The target was the ribonuclease VapC from Pseudomonadota, possibly a single domain of the full protein.

Target sequence: MLRYMLDTNICIALLKGRAQKLQNRCNEEAAGLCISSITLYELQTGVEKSRMRVKSQALLHALLANLPVTGFDEAAAVHSGEIRGHLEKQGTPIGPCDTLIAGHARSTGLIIVTDNEKEFRRVDGLIVENWLRV

Starting minibinder, 75 residues: DSAYHFNISRSSAARAIELLKKKAREKGFDVSAFDGYEDYTDDEVNQLLEALAVRFTMFGGDPKEVEEVIEEVAQ

The site was mostly helical and drew on two stretches of the target. One ran from L14 to N27 and included a loop at G17 and R18. The other ran from M52 to N66 and mixed the charged K55 with the nonpolar V54, A58, L59, A62 and L63. The starting binder faced this surface with its second helix, its N-terminal loop and loop residues F34 and Y40.

All structures and binding effects described here were computed, not measured. Each variant carried one substitution and was compared with the running best, initially the starting design.

## Variant 1: A51→W

A51→W — predicted effect: strongly unfavorable for binding. In the binder's second helix, A51 had rested against target K55 and L59. With tryptophan there, the binder could not be placed reliably, leaving no new contacts to inspect. The indole was probably too large for a space that had held a methyl group. The starting design remained the running best.

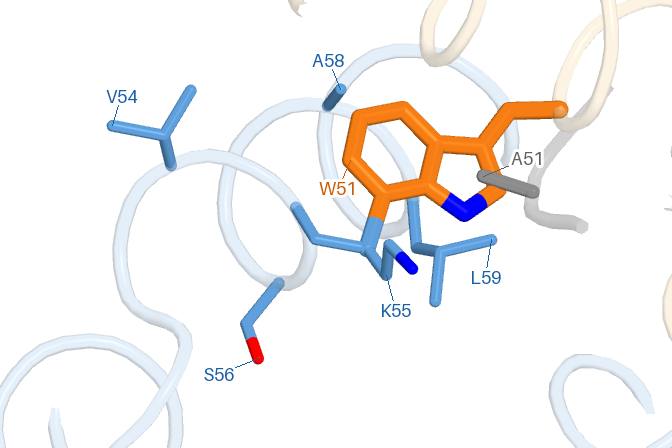
A51→W near target V54, K55, A58 and L59, with the old side chain in gray, the new one in orange and target residues in blue. In every panel, a dashed line is a polar contact in that particular model; the text counts only contacts that most of the models share.

## Variant 2: A3→I

I read the prediction for A3→I as a non-event for binding. In the binder's N-terminal loop, A3 had formed a backbone-to-backbone hydrogen bond with target K16 and touched G17. Isoleucine kept both and also reached target R18. A main-chain bond needs no particular side chain, which may explain the tolerance. A3 was retained.

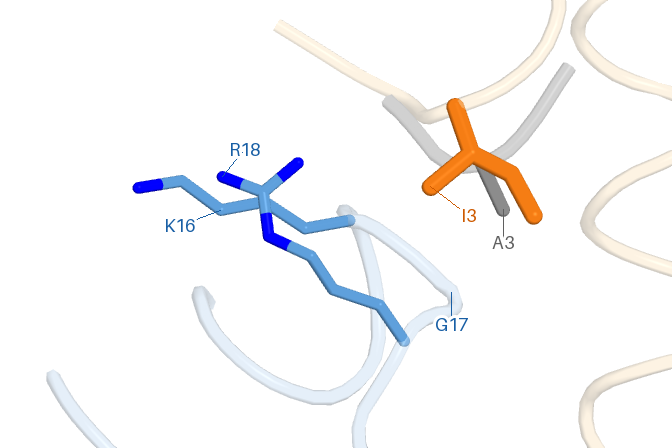
A3→I beside target K16, G17 and R18.

## Variant 3: V54→K

With V54→K in the binder, interaction with the target was predicted to be disfavored. The valine, on the second helix, had leaned on target L59. Lysine still did, and also met target K16 and hydrogen-bonded to the L15 backbone. However, binder A3 lost its hold on target K16 and G17, and binder S2 its hydrogen bond to target K55. The long, charged side chain seemed to gain its contacts at the N-terminal loop's expense, and it was dropped.

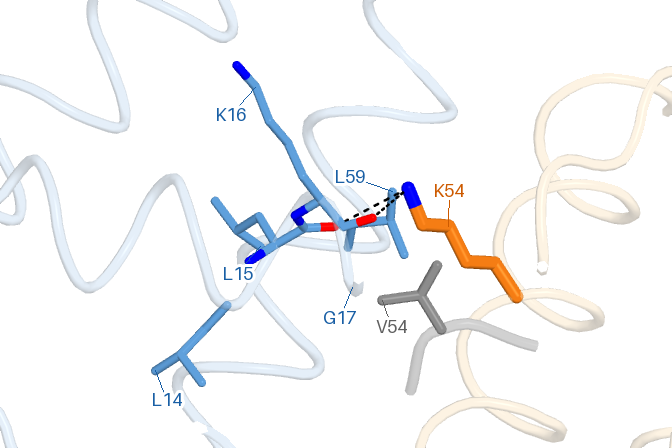
Binder V54→K with target L15, K16, G17 and L59.

## Variant 4: R55→Q

R55→Q — predicted effect: favorable for binding. Both side chains at this helical position lay against target A62. Elsewhere, binder S2 gained contact with target K16, and binder D30 with target A65. A shorter, uncharged residue may have been easier to accommodate beside a nonpolar patch in a site rich in positive charge. This variant became the running best.

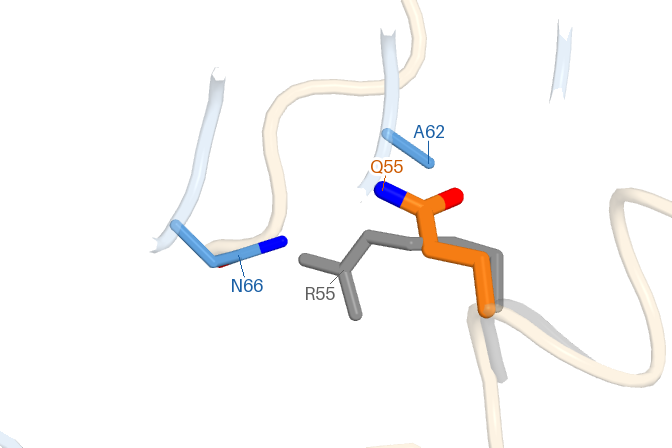
R55→Q next to target A62 and N66.

## Variant 5: L48→Q

As I read the model, L48→Q was a loss for binding. Binder L48, on the second helix, had made a hydrophobic contact with target V54. Glutamine gave that up and only grazed target A58, while binder A51 lost contact with target K55. A polar amide was presumably a poor cover for the valine's methyl groups. L48 stayed.

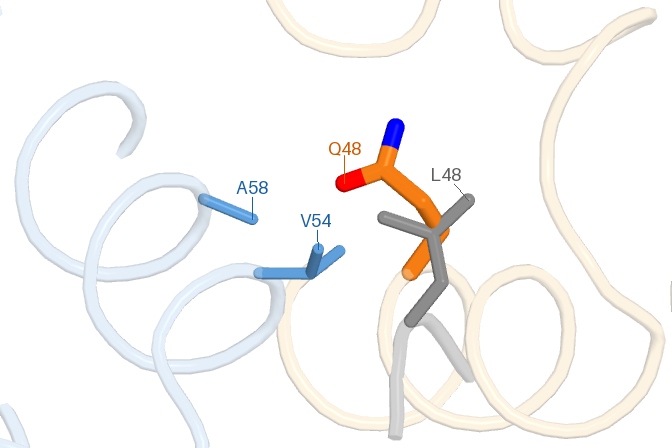
L48→Q near target V54 and A58.

## Variant 6: A51→S

Under A51→S, the modelled interaction was strongly disfavored. In the running best, binder A51 sat among target K55, A58 and L59, whereas the serine variant yielded no trustworthy arrangement of the complex. Serine adds only a hydroxyl, but burying one without a partner is costly. Together with the tryptophan result, this suggested a position that needed to be both small and nonpolar. Alanine was kept.

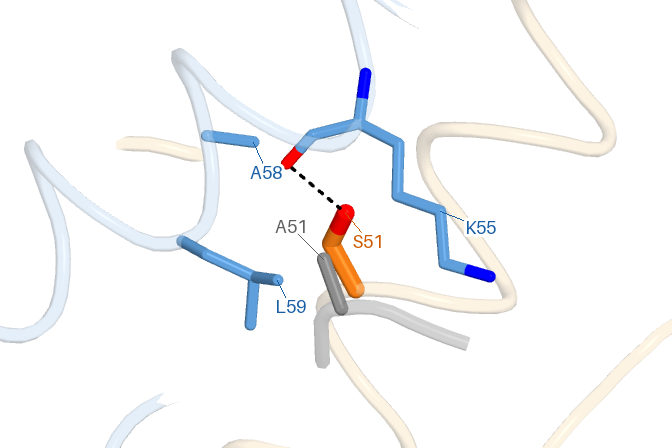
A51→S among target K55, A58 and L59.

## Variant 7: D1→W

D1→W — computed effect: unfavorable for binding. The binder's first residue had made a backbone hydrogen bond to target R18. Tryptophan instead lay against target L15, S56 and L59, with its main chain bonded to that of K16. Binder S2 lost its links to target K16 and R18, and binder L48 came away from target V54. Accommodating the ring apparently disturbed more than it added, so the substitution was discarded.

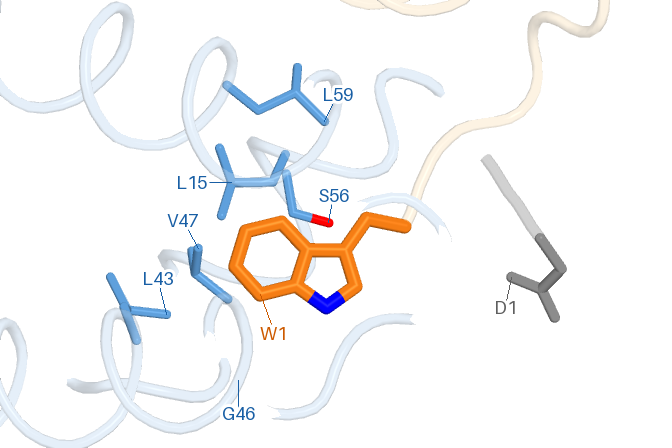
D1→W near target L15, S56 and L59, with the old binder superposed on the new pose.

## Variant 8: F59→S

To my eye, F59→S was a loss for predicted binding. Binder F59, on the second helix, had rested against target N66, and serine hydrogen-bonded to that residue instead. Binder D1 gained a salt bridge with target R18, but binder D30 left target A65, and binder M58 shifted from target L15 to Q23. The new polar bonds probably could not replace the ring's broad surface. F59 was retained.

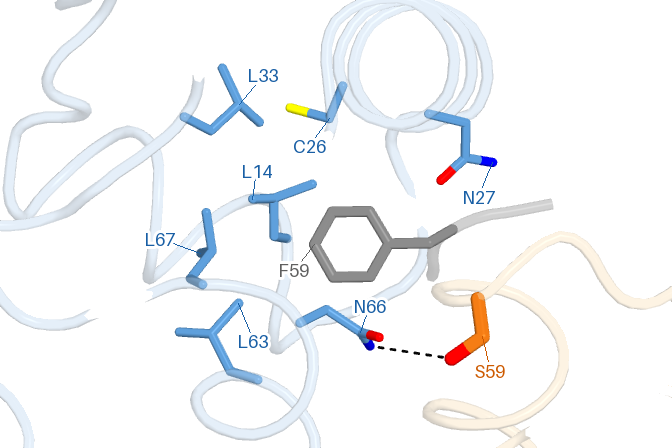
F59→S with target C26, N27, L63 and N66.

## Variant 9: Q55→A

Under Q55→A, interaction with the target was predicted to be strongly favored. Glutamine had pressed against target A62, whereas alanine only brushed L59 and A62. Binder F59 now reached target A62, and binder S2 lost contact with target K16. Arginine, glutamine and alanine formed a series in which each smaller residue did better, suggesting that bulk here hindered the helix from settling against the target. This became the running best.

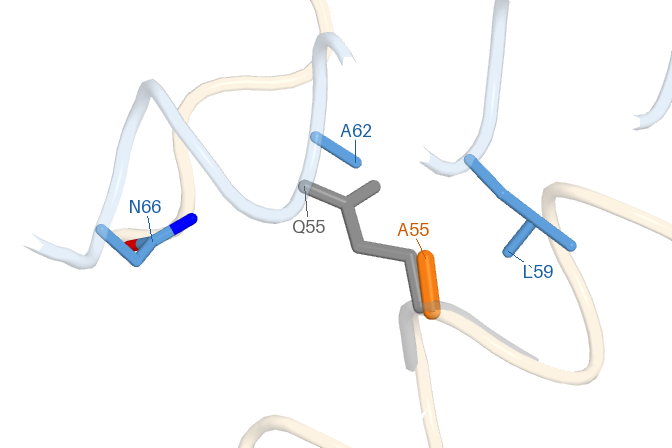
Q55→A facing target L59, A62 and N66.

## Variant 10: M58→R

M58→R — modelled effect: unfavorable for binding. From the second helix, binder M58 had touched target L14 and L63. Arginine traded these for hydrogen bonds to the target backbone at L15 and K16 and a contact with G17. As with V54→K, binder A3 lost target K16 and G17, and binder S2 its bond to target K55. A long cation again seemed to compete with the N-terminal loop. Methionine stayed.

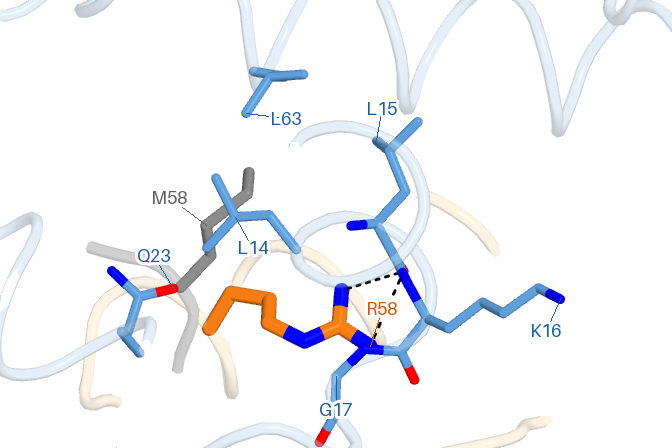
M58→R with target L14, L15, K16, G17 and L63.

## Variant 11: V54→I

I took V54→I in the binder as a gain for predicted binding. Isoleucine lay against target L59 just as valine had, and nothing changed elsewhere, so the contacts did not explain the improvement. The extra carbon may have filled the space beside the leucine more fully, without the charge that lysine had brought. The substitution joined A55 in the running best.

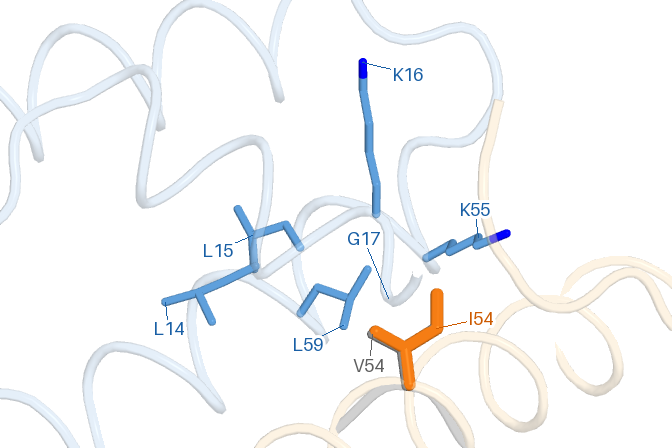
Binder V54→I near target L15, K16, K55 and L59.

## Variant 12: M58→W

Under M58→W, the computed interaction was essentially unaffected. Tryptophan kept methionine's contacts with target L14 and L63, added L15, L59 and A62, and hydrogen-bonded to the L14 backbone. Binder I54 gained target G17, while binder F59 lost target A62. The ring may partly have taken over surface that its neighbor already covered. It was not carried forward.

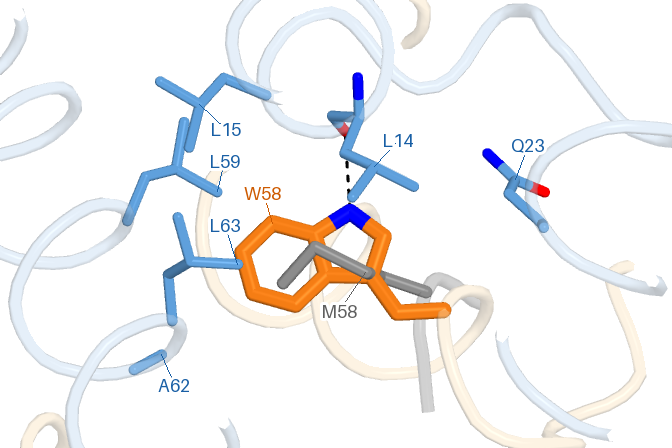
M58→W among target L14, L15, L59, A62 and L63.

## Variant 13: Y40→F

Y40→F — predicted effect: neutral for binding. Either ring at this binder loop position rested on target V54, suggesting that the tyrosine hydroxyl contributed little. Binder A33 lost contact with target H61 at no evident cost. The running best kept Y40.

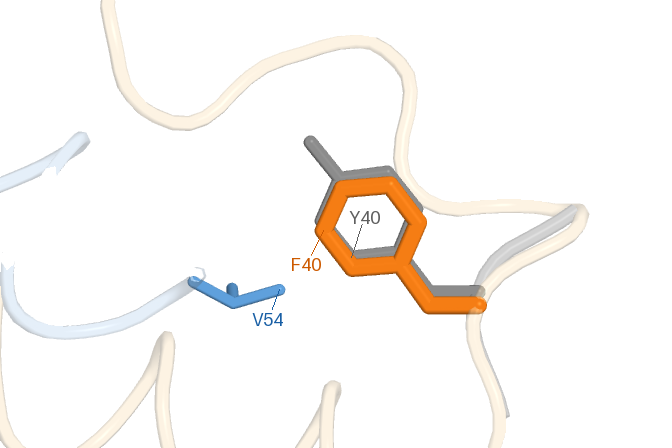
Y40→F beside target V54.

## Variant 14: Q47→L

By my reading of the prediction, Q47→L was a loss for binding. Binder Q47, on the second helix, had fitted against target M52, V54 and K55 and hydrogen-bonded to the backbone of V54 and K55. Leucine touched only M52 and K55, and binder Y4 also lost its backbone hydrogen bond to target K55. Though similar in size, leucine has no amide and probably left target main-chain groups without a partner. Q47 stayed.

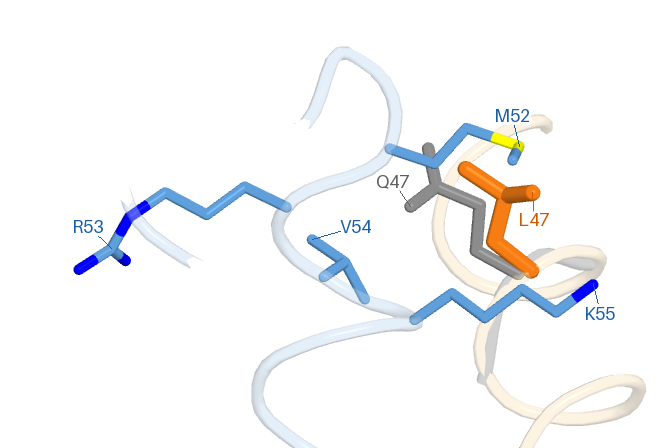
Q47→L against target M52, R53, V54 and K55.

## Variant 15: M58→T

With M58→T, interaction with the target was expected to be about the same. Threonine lost methionine's reach to target L63 but still touched L14 and hydrogen-bonded to its backbone. Binder F59 moved from target A62 to L63, perhaps compensating for the shorter side chain, and binder S2 lost its backbone bond to target R18. The running best was unchanged.

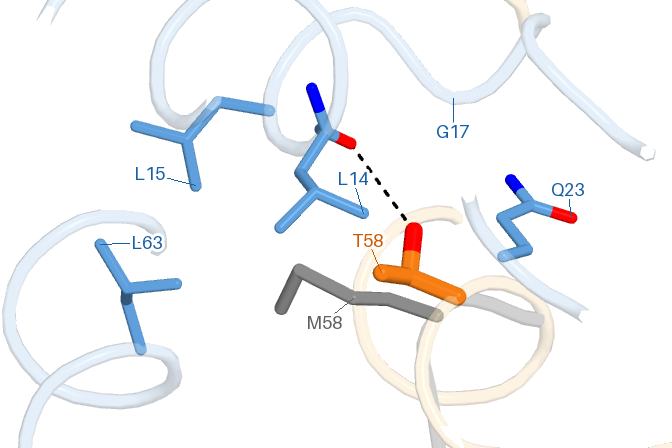
M58→T near target L14, L15 and L63.

## Variant 16: D1→E

D1→E — computed effect: neutral for binding. Glutamate only skimmed target K16 and R18. The backbone hydrogen bonds from binder positions 1 and 2 to target R18 disappeared, while binder I54 gained contact with target K16. Those bonds at the tip of the chain therefore seemed dispensable or easily offset. D1 was kept.

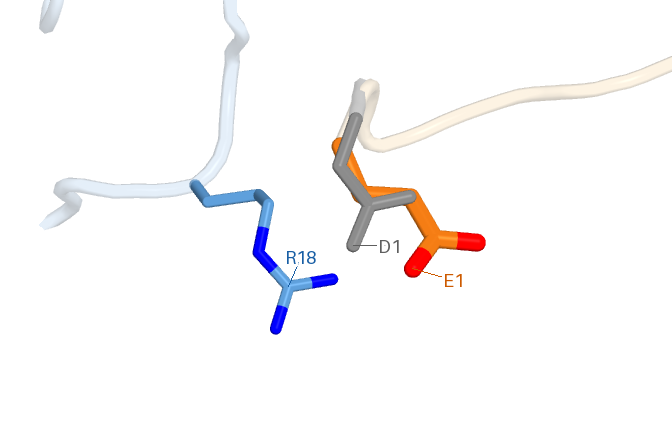
D1→E beside target R18.

## Variant 17: E44→I

I saw E44→I as a loss for modelled binding. Both residues touched target V54 from the second helix, and binder I54 gained target L15 and K16. However, binder Y40 lost contact with target V54, binder Q47 its hydrogen bond to that residue's backbone, and binder Y4 its bond to target K55. The branched side chain may have nudged this cluster out of alignment. Glutamate was retained.

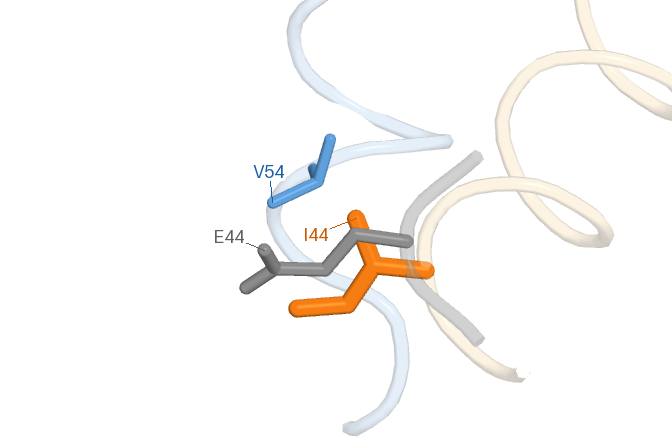
E44→I next to target V54.

## Variant 18: S2→T

Under S2→T, the predicted interaction was largely unaffected. In the N-terminal loop, threonine preserved serine's backbone hydrogen bond to target R18 and its hydrogen bond to target K55, and added packing against K16 and K55. The shared hydroxyl probably did the same job, with little benefit from the extra methyl group. S2 stayed.

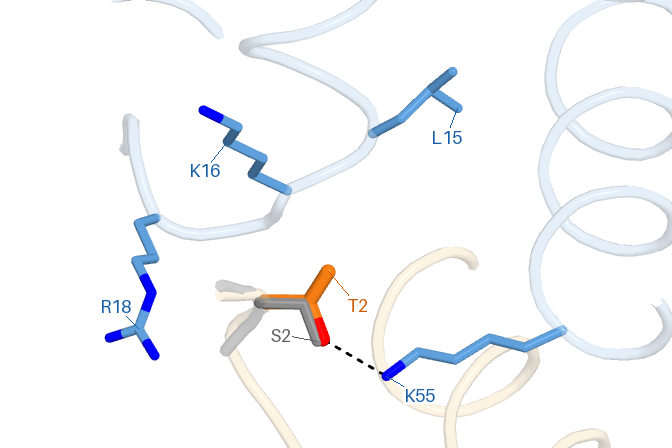
S2→T with target K16, R18 and K55.

## The resulting design

The overall best was variant 11, carrying V54→I/R55→A relative to the start, with position 55 reached by way of glutamine. It was predicted to bind far better than the starting design, and its interface was modelled with confidence.

Final sequence: DSAYHFNISRSSAARAIELLKKKAREKGFDVSAFDGYEDYTDDEVNQLLEALAIAFTMFGGDPKEVEEVIEEVAQ

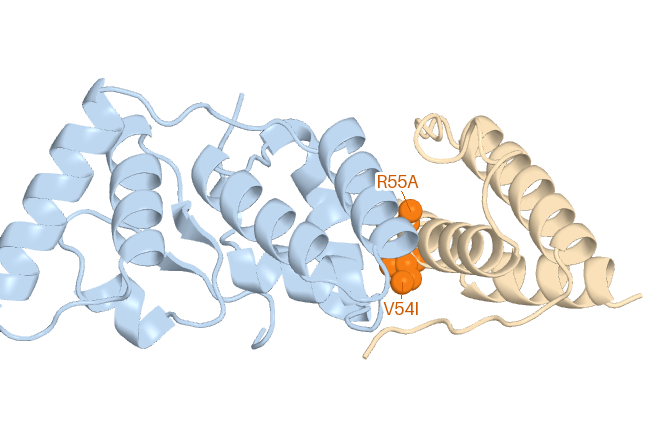
The whole final complex, with the target in pale blue, the binder in pale orange and the substituted binder side chains I54 and A55 as orange spheres.

## What the target wanted

The predictions favored a helix fitted closely to the nonpolar surface around target L59 and A62. Binder position 51 needed alanine, with both a large ring and a small hydroxyl faring far worse, and position 55 improved as it shrank to alanine. Beside these, binder position 54 did best with isoleucine, and 59 preferred phenylalanine to serine. Position 58 accepted methionine, tryptophan or threonine about equally.

Around target V54 and K55, the predictions favored binder Q47 for its backbone-binding amide, L48 for hydrophobic cover, glutamate over isoleucine at 44, and either tyrosine or phenylalanine at 40. Binder E50 formed a salt bridge with target K55 but was never varied. The N-terminal loop held on mainly through its backbone and tolerated modest substitutions.

The changes to avoid, by these predictions, were bulk at binder positions 51 and 55, polar replacements at 48, 51 and 59, loss of the amide at 47, long positive side chains at 54 and 58, and tryptophan at 1. Those long or bulky residues at 1, 54 and 58 made new contacts but displaced existing ones, whereas the largest predicted gain came from trimming a side chain.